User: The target is the polymerase beta nucleotidyltransferase domain-containing protein from Thermoanaerobacterales.

Target sequence: MNAAMIIREKKRNNLIDIGKKYSEIISNVLHPMCAIIIGSVARGDFNDSSDIDVILISDKIPINYKERMKLLYDYVFDAIEPKGYNTEEFKKLYFKNNPISIEAIEKGIVIYDDGIWDKLKKDILSGYVGEIQ

Starting nanobody: EVQLLESGGGEVQPGGSLRLSCAASGFTISKVRMSWYRQAPGKQREWVSVIIDYGFTRYAESVKGRFTISRDNAKNTLYLQMSSLRAEDTAVYYCTSRLPNSEDDPDGRKYWGQGTLVTVKP

Here is the predicted structure of the unmutated complex.
Amino acid sequence: MNAAMIIREKKRNNLIDIGKKYSEIISNVLHPMCAIIIGSVARGDFNDSSDIDVILISDKIPINYKERMKLLYDYVFDAIEPKGYNTEEFKKLYFKNNPISIEAIEKGIVIYDDGIWDKLKKDILSGYVGEIQ
Amino acid sequence: EVQLLESGGGEVQPGGSLRLSCAASGFTISKVRMSWYRQAPGKQREWVSVIIDYGFTRYAESVKGRFTISRDNAKNTLYLQMSSLRAEDTAVYYCTSRLPNSEDDPDGRKYWGQGTLVTVKP
């Protein structure tokens, strides 16, 4: 493995660690929750300009959009871009083939989980199987 | 076509002030996430500030209290008001936008300007 690949992997790990720090901080108000990195960091095609896209899933997330954005951005630092959903919203995104939810399940890096991620995926897979006759 | 054009860079003495502008075309900035980044010679590009819907703003610790991000929706222009400038603020400054997601792009598309140089004299 050459030096450029080692440096790139260290950069990716640093971006993941930044996402983990954000998730740990916001989890204090969103328990129980899970957090998943998506986007270029998750795919590995990031650059120095890339956002750190963090999907937050918690039933503690406010339904009101302004309140939600305020809560999510009150804890933002660095290039964190948070996207927050409650569990029902996330399931609906998946069943509508929304690319965010698909990427989270297929290529996402789970960086925080209070034990809800596997259950959520199981619920989604049960509904997906039930829609295919 | 989405375009971002920065201006307002130049040379300034320590402690001085500059206002950077970023004229946007091809989209309306009022409800779009807009950010400033900077890159000093030989260093990685770093995040400076962000403004999102409802006017919520965040700043990197190194510029907090000295820089202010804002936008003029009538002119479709993002600003960065910089004050109390220091030598370490010398960099090329870039504005960026992250347009809302579409069905074909789950991350949204991120656009960059060409940058404007700010030099704080030693």

All structures and binding effects here are computed rather than measured.

Is the nanobody's I52L variant predicted to bind worse than the starting design?

Expert: Yes, it is predicted to be worse. I52, in CDR2, rests against target Y73. Leucine is similarly hydrophobic but branches differently, so shape may matter here, though the candidate has no reliable pose to confirm that.

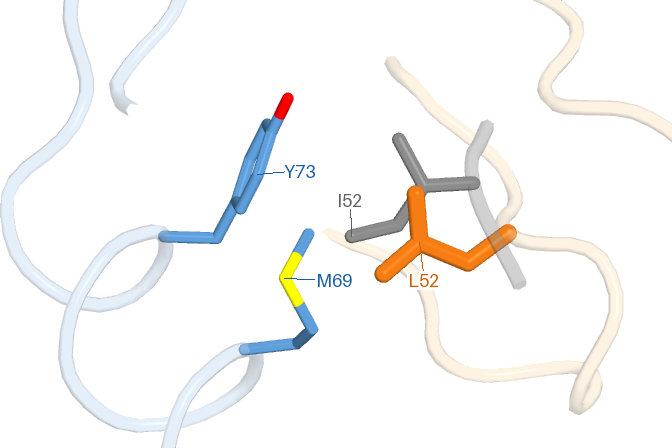
I52L is shown near target M69 and Y73, with the old side chain gray, the new one orange and target residues blue. These views use one predicted model apiece and draw its polar contacts as dashes; the text counts only contacts that most of the models share.

User: Does R33T help, hurt or make no difference?

Expert: It hurts predicted binding. R33, in CDR1, forms a salt bridge with target E81 and a hydrogen bond to the backbone of target I80. Short, neutral threonine probably cannot replace these, but its placement is uncertain.

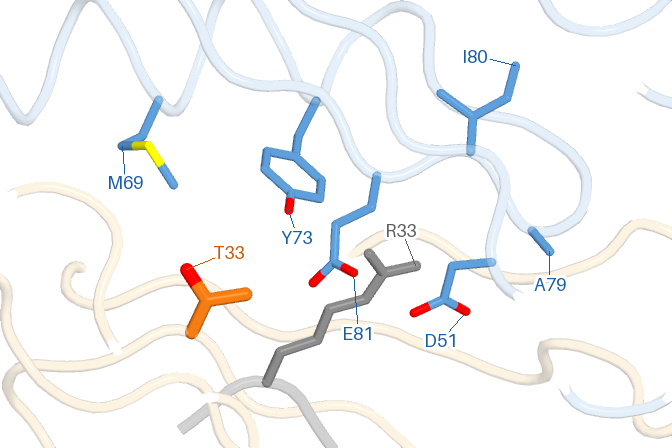
R33T is shown near target Y73, I80 and E81.

User: Does the R98Y candidate outperform the starting design?

Expert: No, it is predicted to underperform by a wide margin. R98, in CDR3, forms salt bridges with target D51, D53 and E81. The candidate cannot be placed confidently, but losing a positive charge at this acidic cluster is a plausible cause.

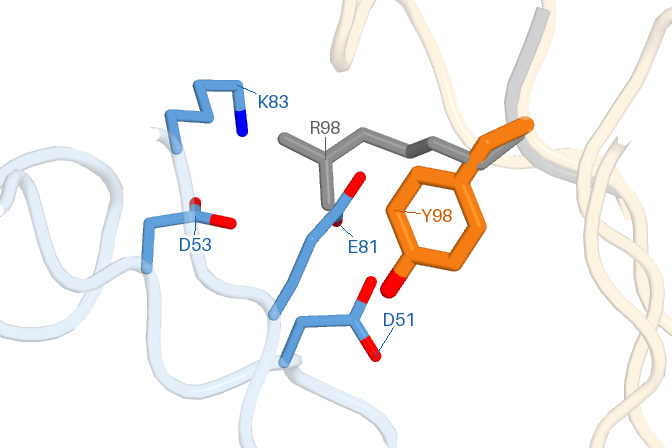
R98Y is laid onto the earlier design's pose beside target D51, D53, E81 and K83.

User: How would D107S change engagement with the target?

Expert: It greatly strengthens predicted engagement, making this the best design so far. D107, in CDR3, pairs with target R43 but lies near the target's negative D53 and E103. Serine instead hydrogen-bonds to D53, while binder D105 takes over the R43 bridge. Binder I52 and R58 also gain packing against target M69 and Y73, respectively. Relief of charge repulsion may contribute.

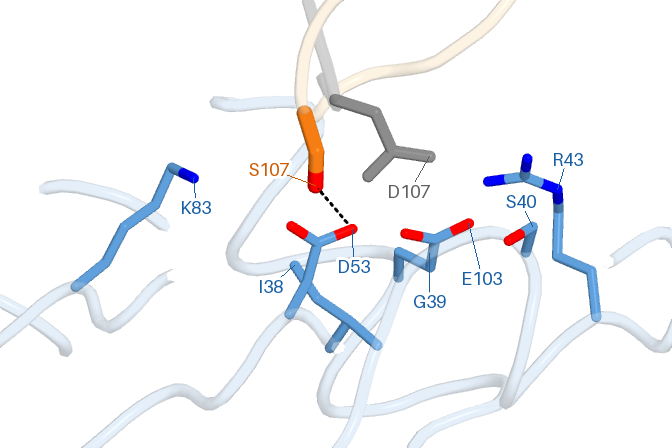
D107S is shown near target R43, D53 and E103.

User: Might adding P100R and P106V be expected to make binding poorer?

Expert: No, better binding is expected, and both CDR3 mutations carry forward. P100 has no stable contact, whereas arginine bridges to target E81, despite the target's positive K83 nearby. V106 keeps proline's packing against target P99 and I100 and adds I38. These gains apparently outweigh the loss of three links, from binder R33, D105 and S107 to target E81, R43 and D53, respectively, although R33 still rests against E81. Neither mutation can be credited alone from this candidate.

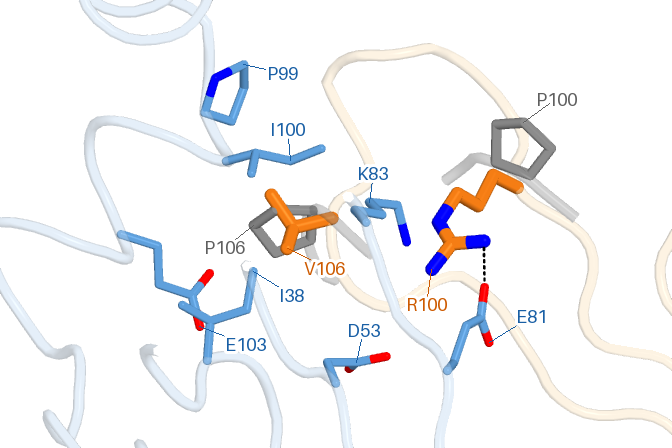
P100R and P106V are shown near target I38, E81, K83, P99 and I100.

User: What happens to binding with S107D?

Expert: It is predicted to go up, so aspartate returns in the best design so far. Serine's hydrogen bond, now to target R43, becomes a salt bridge, although target D53 remains close. Binder R45 gains a hydrogen bond to target S49, and binder V106 meets target E103. The preference at 107 thus depends on its surroundings, perhaps because binder R100 now offsets the local negative charge.

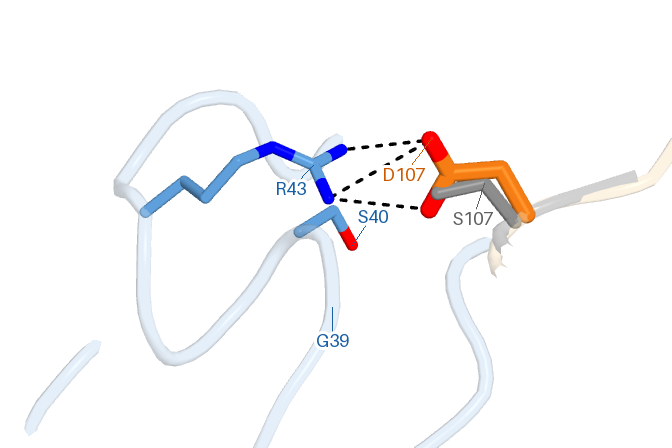
S107D is shown near target G39, S40 and R43.

User: Is the candidate with F56Y and R100K worse than the best design so far?

Expert: Yes, its predicted binding is far worse. F56, in CDR2, lies against K66, M69 and K70 on a target helix, while the more polar tyrosine keeps only K70. R100 now bridges target D53 and E81, but lysine, with its smaller charged group, reaches only E81. Either loss could be responsible.

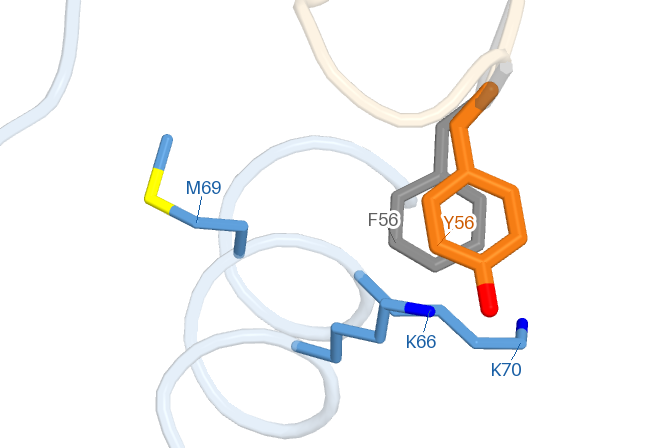
F56Y is shown near target K66, M69 and K70.

User: How does R33K rate: helpful, harmful or neutral?

Expert: It is neutral in the predictions and is not kept. Arginine's hydrogen bonds to target Y73 and the I80 backbone give way to packing against Y73 and salt bridges with target D51 and E81. The exchange appears roughly even.

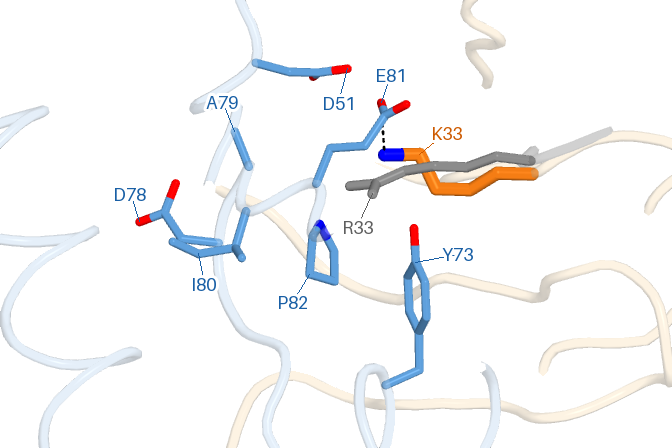
R33K is shown near target D51, Y73, I80 and E81.

User: Does R33V with Y54L outperform the best design so far?

Expert: No, they are predicted to perform alike, so neither mutation carries forward. Valine loses arginine's hydrogen bonds and only grazes target Y73. In CDR2, leucine keeps tyrosine's contacts with target Y65 and K66 and adds M69. Extra hydrophobic packing may offset a loss at 33, or both changes may matter little.

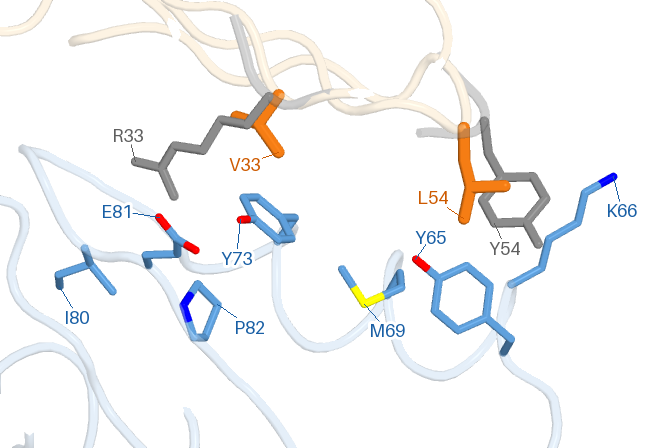
R33V and Y54L are shown near target Y65, K66, M69 and Y73.

User: How would Y54D with F56R alter engagement?

Expert: The pair sharply weakens modelled engagement. Aspartate loses tyrosine's packing against target Y65 and K66. Arginine gains a salt bridge to target D74 and a hydrogen bond to the target's K70 backbone, but gives up K66 and M69 and brings positive charge near K70. This helix seems to prefer nonpolar partners, though the two effects cannot be separated.

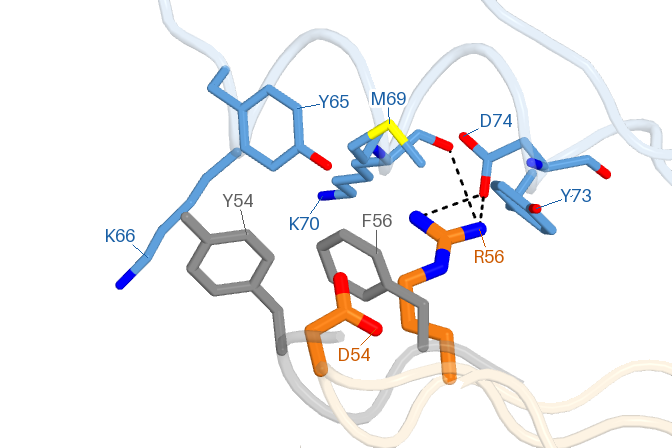
Y54D and F56R are shown near target Y65, K66, M69, K70 and D74.

User: Might R58Y bind more poorly?

Expert: No, similar binding is expected, and arginine stays. R58, in CDR2, hydrogen-bonds to the backbone of target Y73, D74 and V76. Tyrosine preserves the packing against Y73 and D74 and hydrogen-bonds to D74, which seems to be enough.

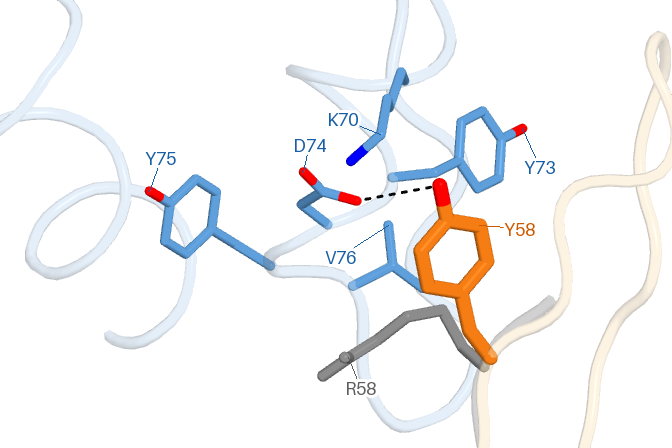
R58Y is shown near target Y73, D74 and V76.

User: What does D107G do to binding?

Expert: Predicted binding goes down. Glycine avoids the like charge of target D53 but loses the salt bridge to target R43 and makes no lasting contact. Both aspartate and serine offer a polar interaction here, which may be what glycine lacks.

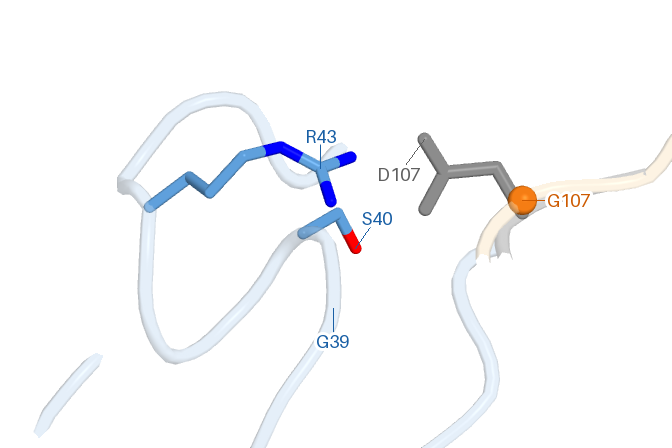
D107G is shown near target G39, S40 and R43.

User: Is R100Y worse at binding than the best design so far?

Expert: No, the two are comparable in the predictions, and R100 is retained. Salt bridges to target D53 and E81 become a hydrogen bond to E81, and binder D104 loses its bond to target N98. The contacts do not fully explain the tie, but positive charge appears dispensable at this position.

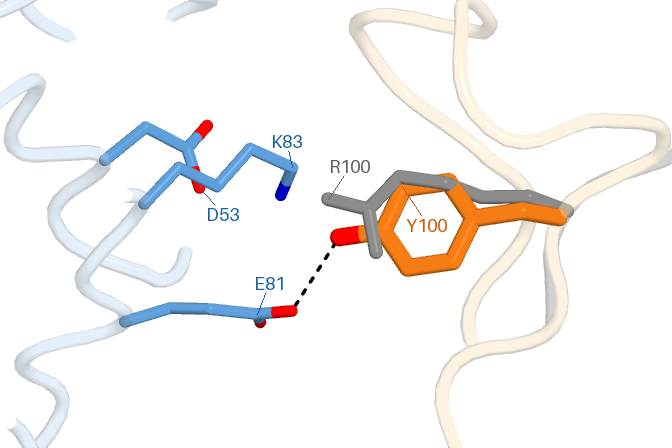
R100Y is shown near target D53, E81 and K83.

User: Is R100S helpful, harmful or neutral?

Expert: It is predicted to be very harmful. Serine loses the bridges to target D53 and E81 and finds no steady partner. Since neutral tyrosine is tolerated, the likelier problem is too little reach or bulk.

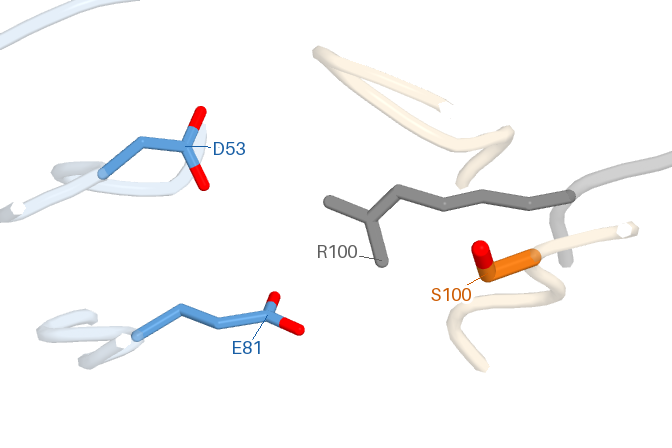
R100S is shown near target D53 and E81.

User: Does R98H beat the best design so far?

Expert: No, its computed binding falls far short. Histidine hydrogen-bonds to target D51 and E81, but arginine's salt bridges to those residues and D53 disappear. Histidine is shorter and usually uncharged, so, as with tyrosine here, missing charge is a likely cause.

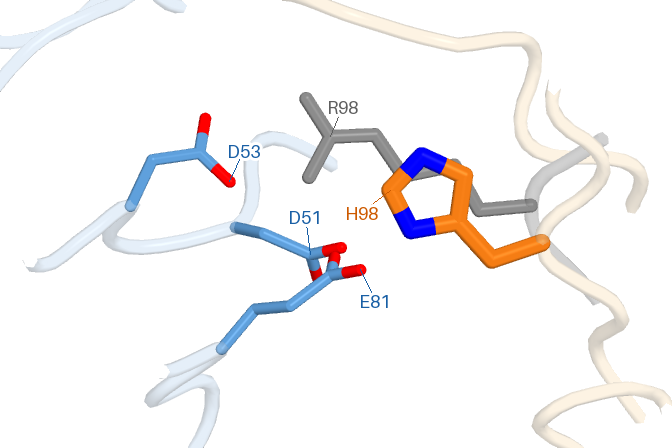
R98H is shown near target D51, D53 and E81.

User: How would R98H together with D107K affect engagement?

Expert: Predicted engagement is much weaker than in the best design so far. Histidine again trades salt bridges for hydrogen bonds to target D51 and E81, while lysine replaces aspartate's attraction to target R43 with a like charge. R98H is very costly alone, so lysine's share is unclear.

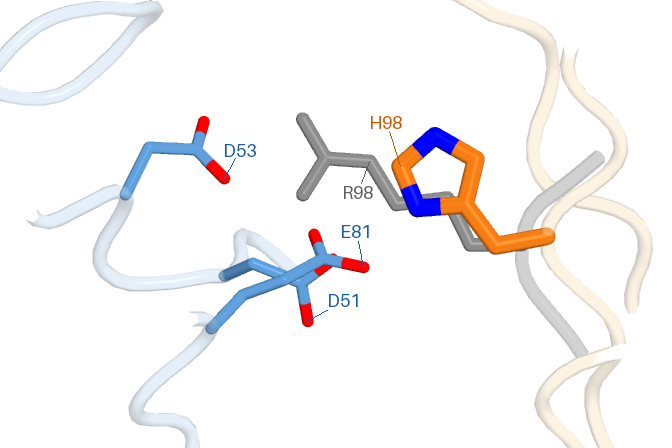
R98H is shown beside target D51, D53 and E81.

User: Might I52F be expected to bind more poorly?

Expert: Yes, much poorer binding is expected. The larger ring may not fit where isoleucine meets target Y73, but without a trustworthy pose this remains a guess.

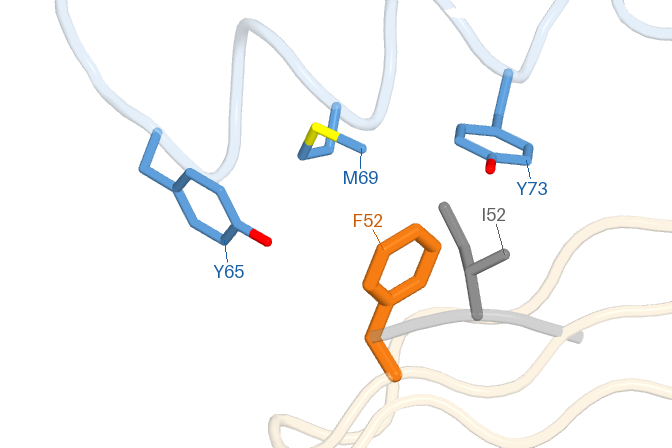
I52F is shown near target Y65, M69 and Y73.

User: Which design is best overall, and what does this target want from a binder?

Expert: The best design carries P100R and P106V, with D107 restored: EVQLLESGGGEVQPGGSLRLSCAASGFTISKVRMSWYRQAPGKQREWVSVIIDYGFTRYAESVKGRFTISRDNAKNTLYLQMSSLRAEDTAVYYCTSRLRNSEDDVDGRKYWGQGTLVTVKP

It is predicted to bind far better than the start, and its interface is modelled with confidence.

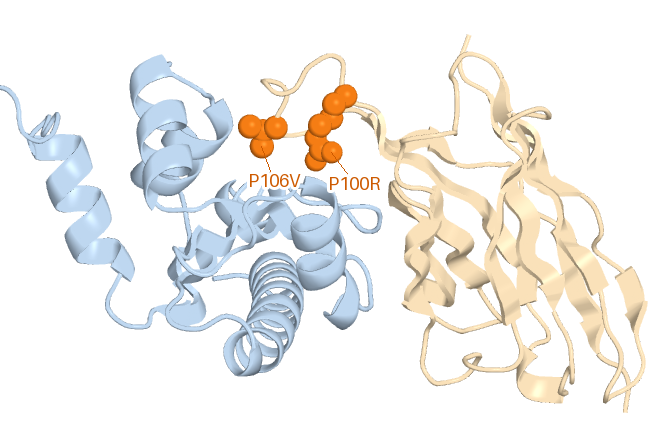
The whole complex is shown with the target pale blue, the binder pale orange and the P100R and P106V side chains as orange spheres.

The predictions favor a binder that meets the target's acidic D51, D53 and E81 with arginine at 98 and a long side chain capable of polar bonds at 100, either arginine or tyrosine. Alongside R100 and V106, which rests against target P99, I100 and E103, they favor aspartate at binder position 107, facing target R43. With the original prolines, serine does better there.

Along the target helix from Y65 to Y73, they favor hydrophobic packing from binder I52, Y54 and F56, with arginine or tyrosine at 58 adding hydrogen bonds. Binder position 33 accepts arginine or lysine, and valine in combination with Y54L. Binder R45, W47, K110 and W112 also touch the target, but no candidate tests them.

The predictions argue against leucine or phenylalanine at 52, tyrosine or histidine at 98, serine at 100, glycine at 107 and, in the starting design, threonine at 33. They also disfavor the pairs Y54D with F56R and F56Y with R100K.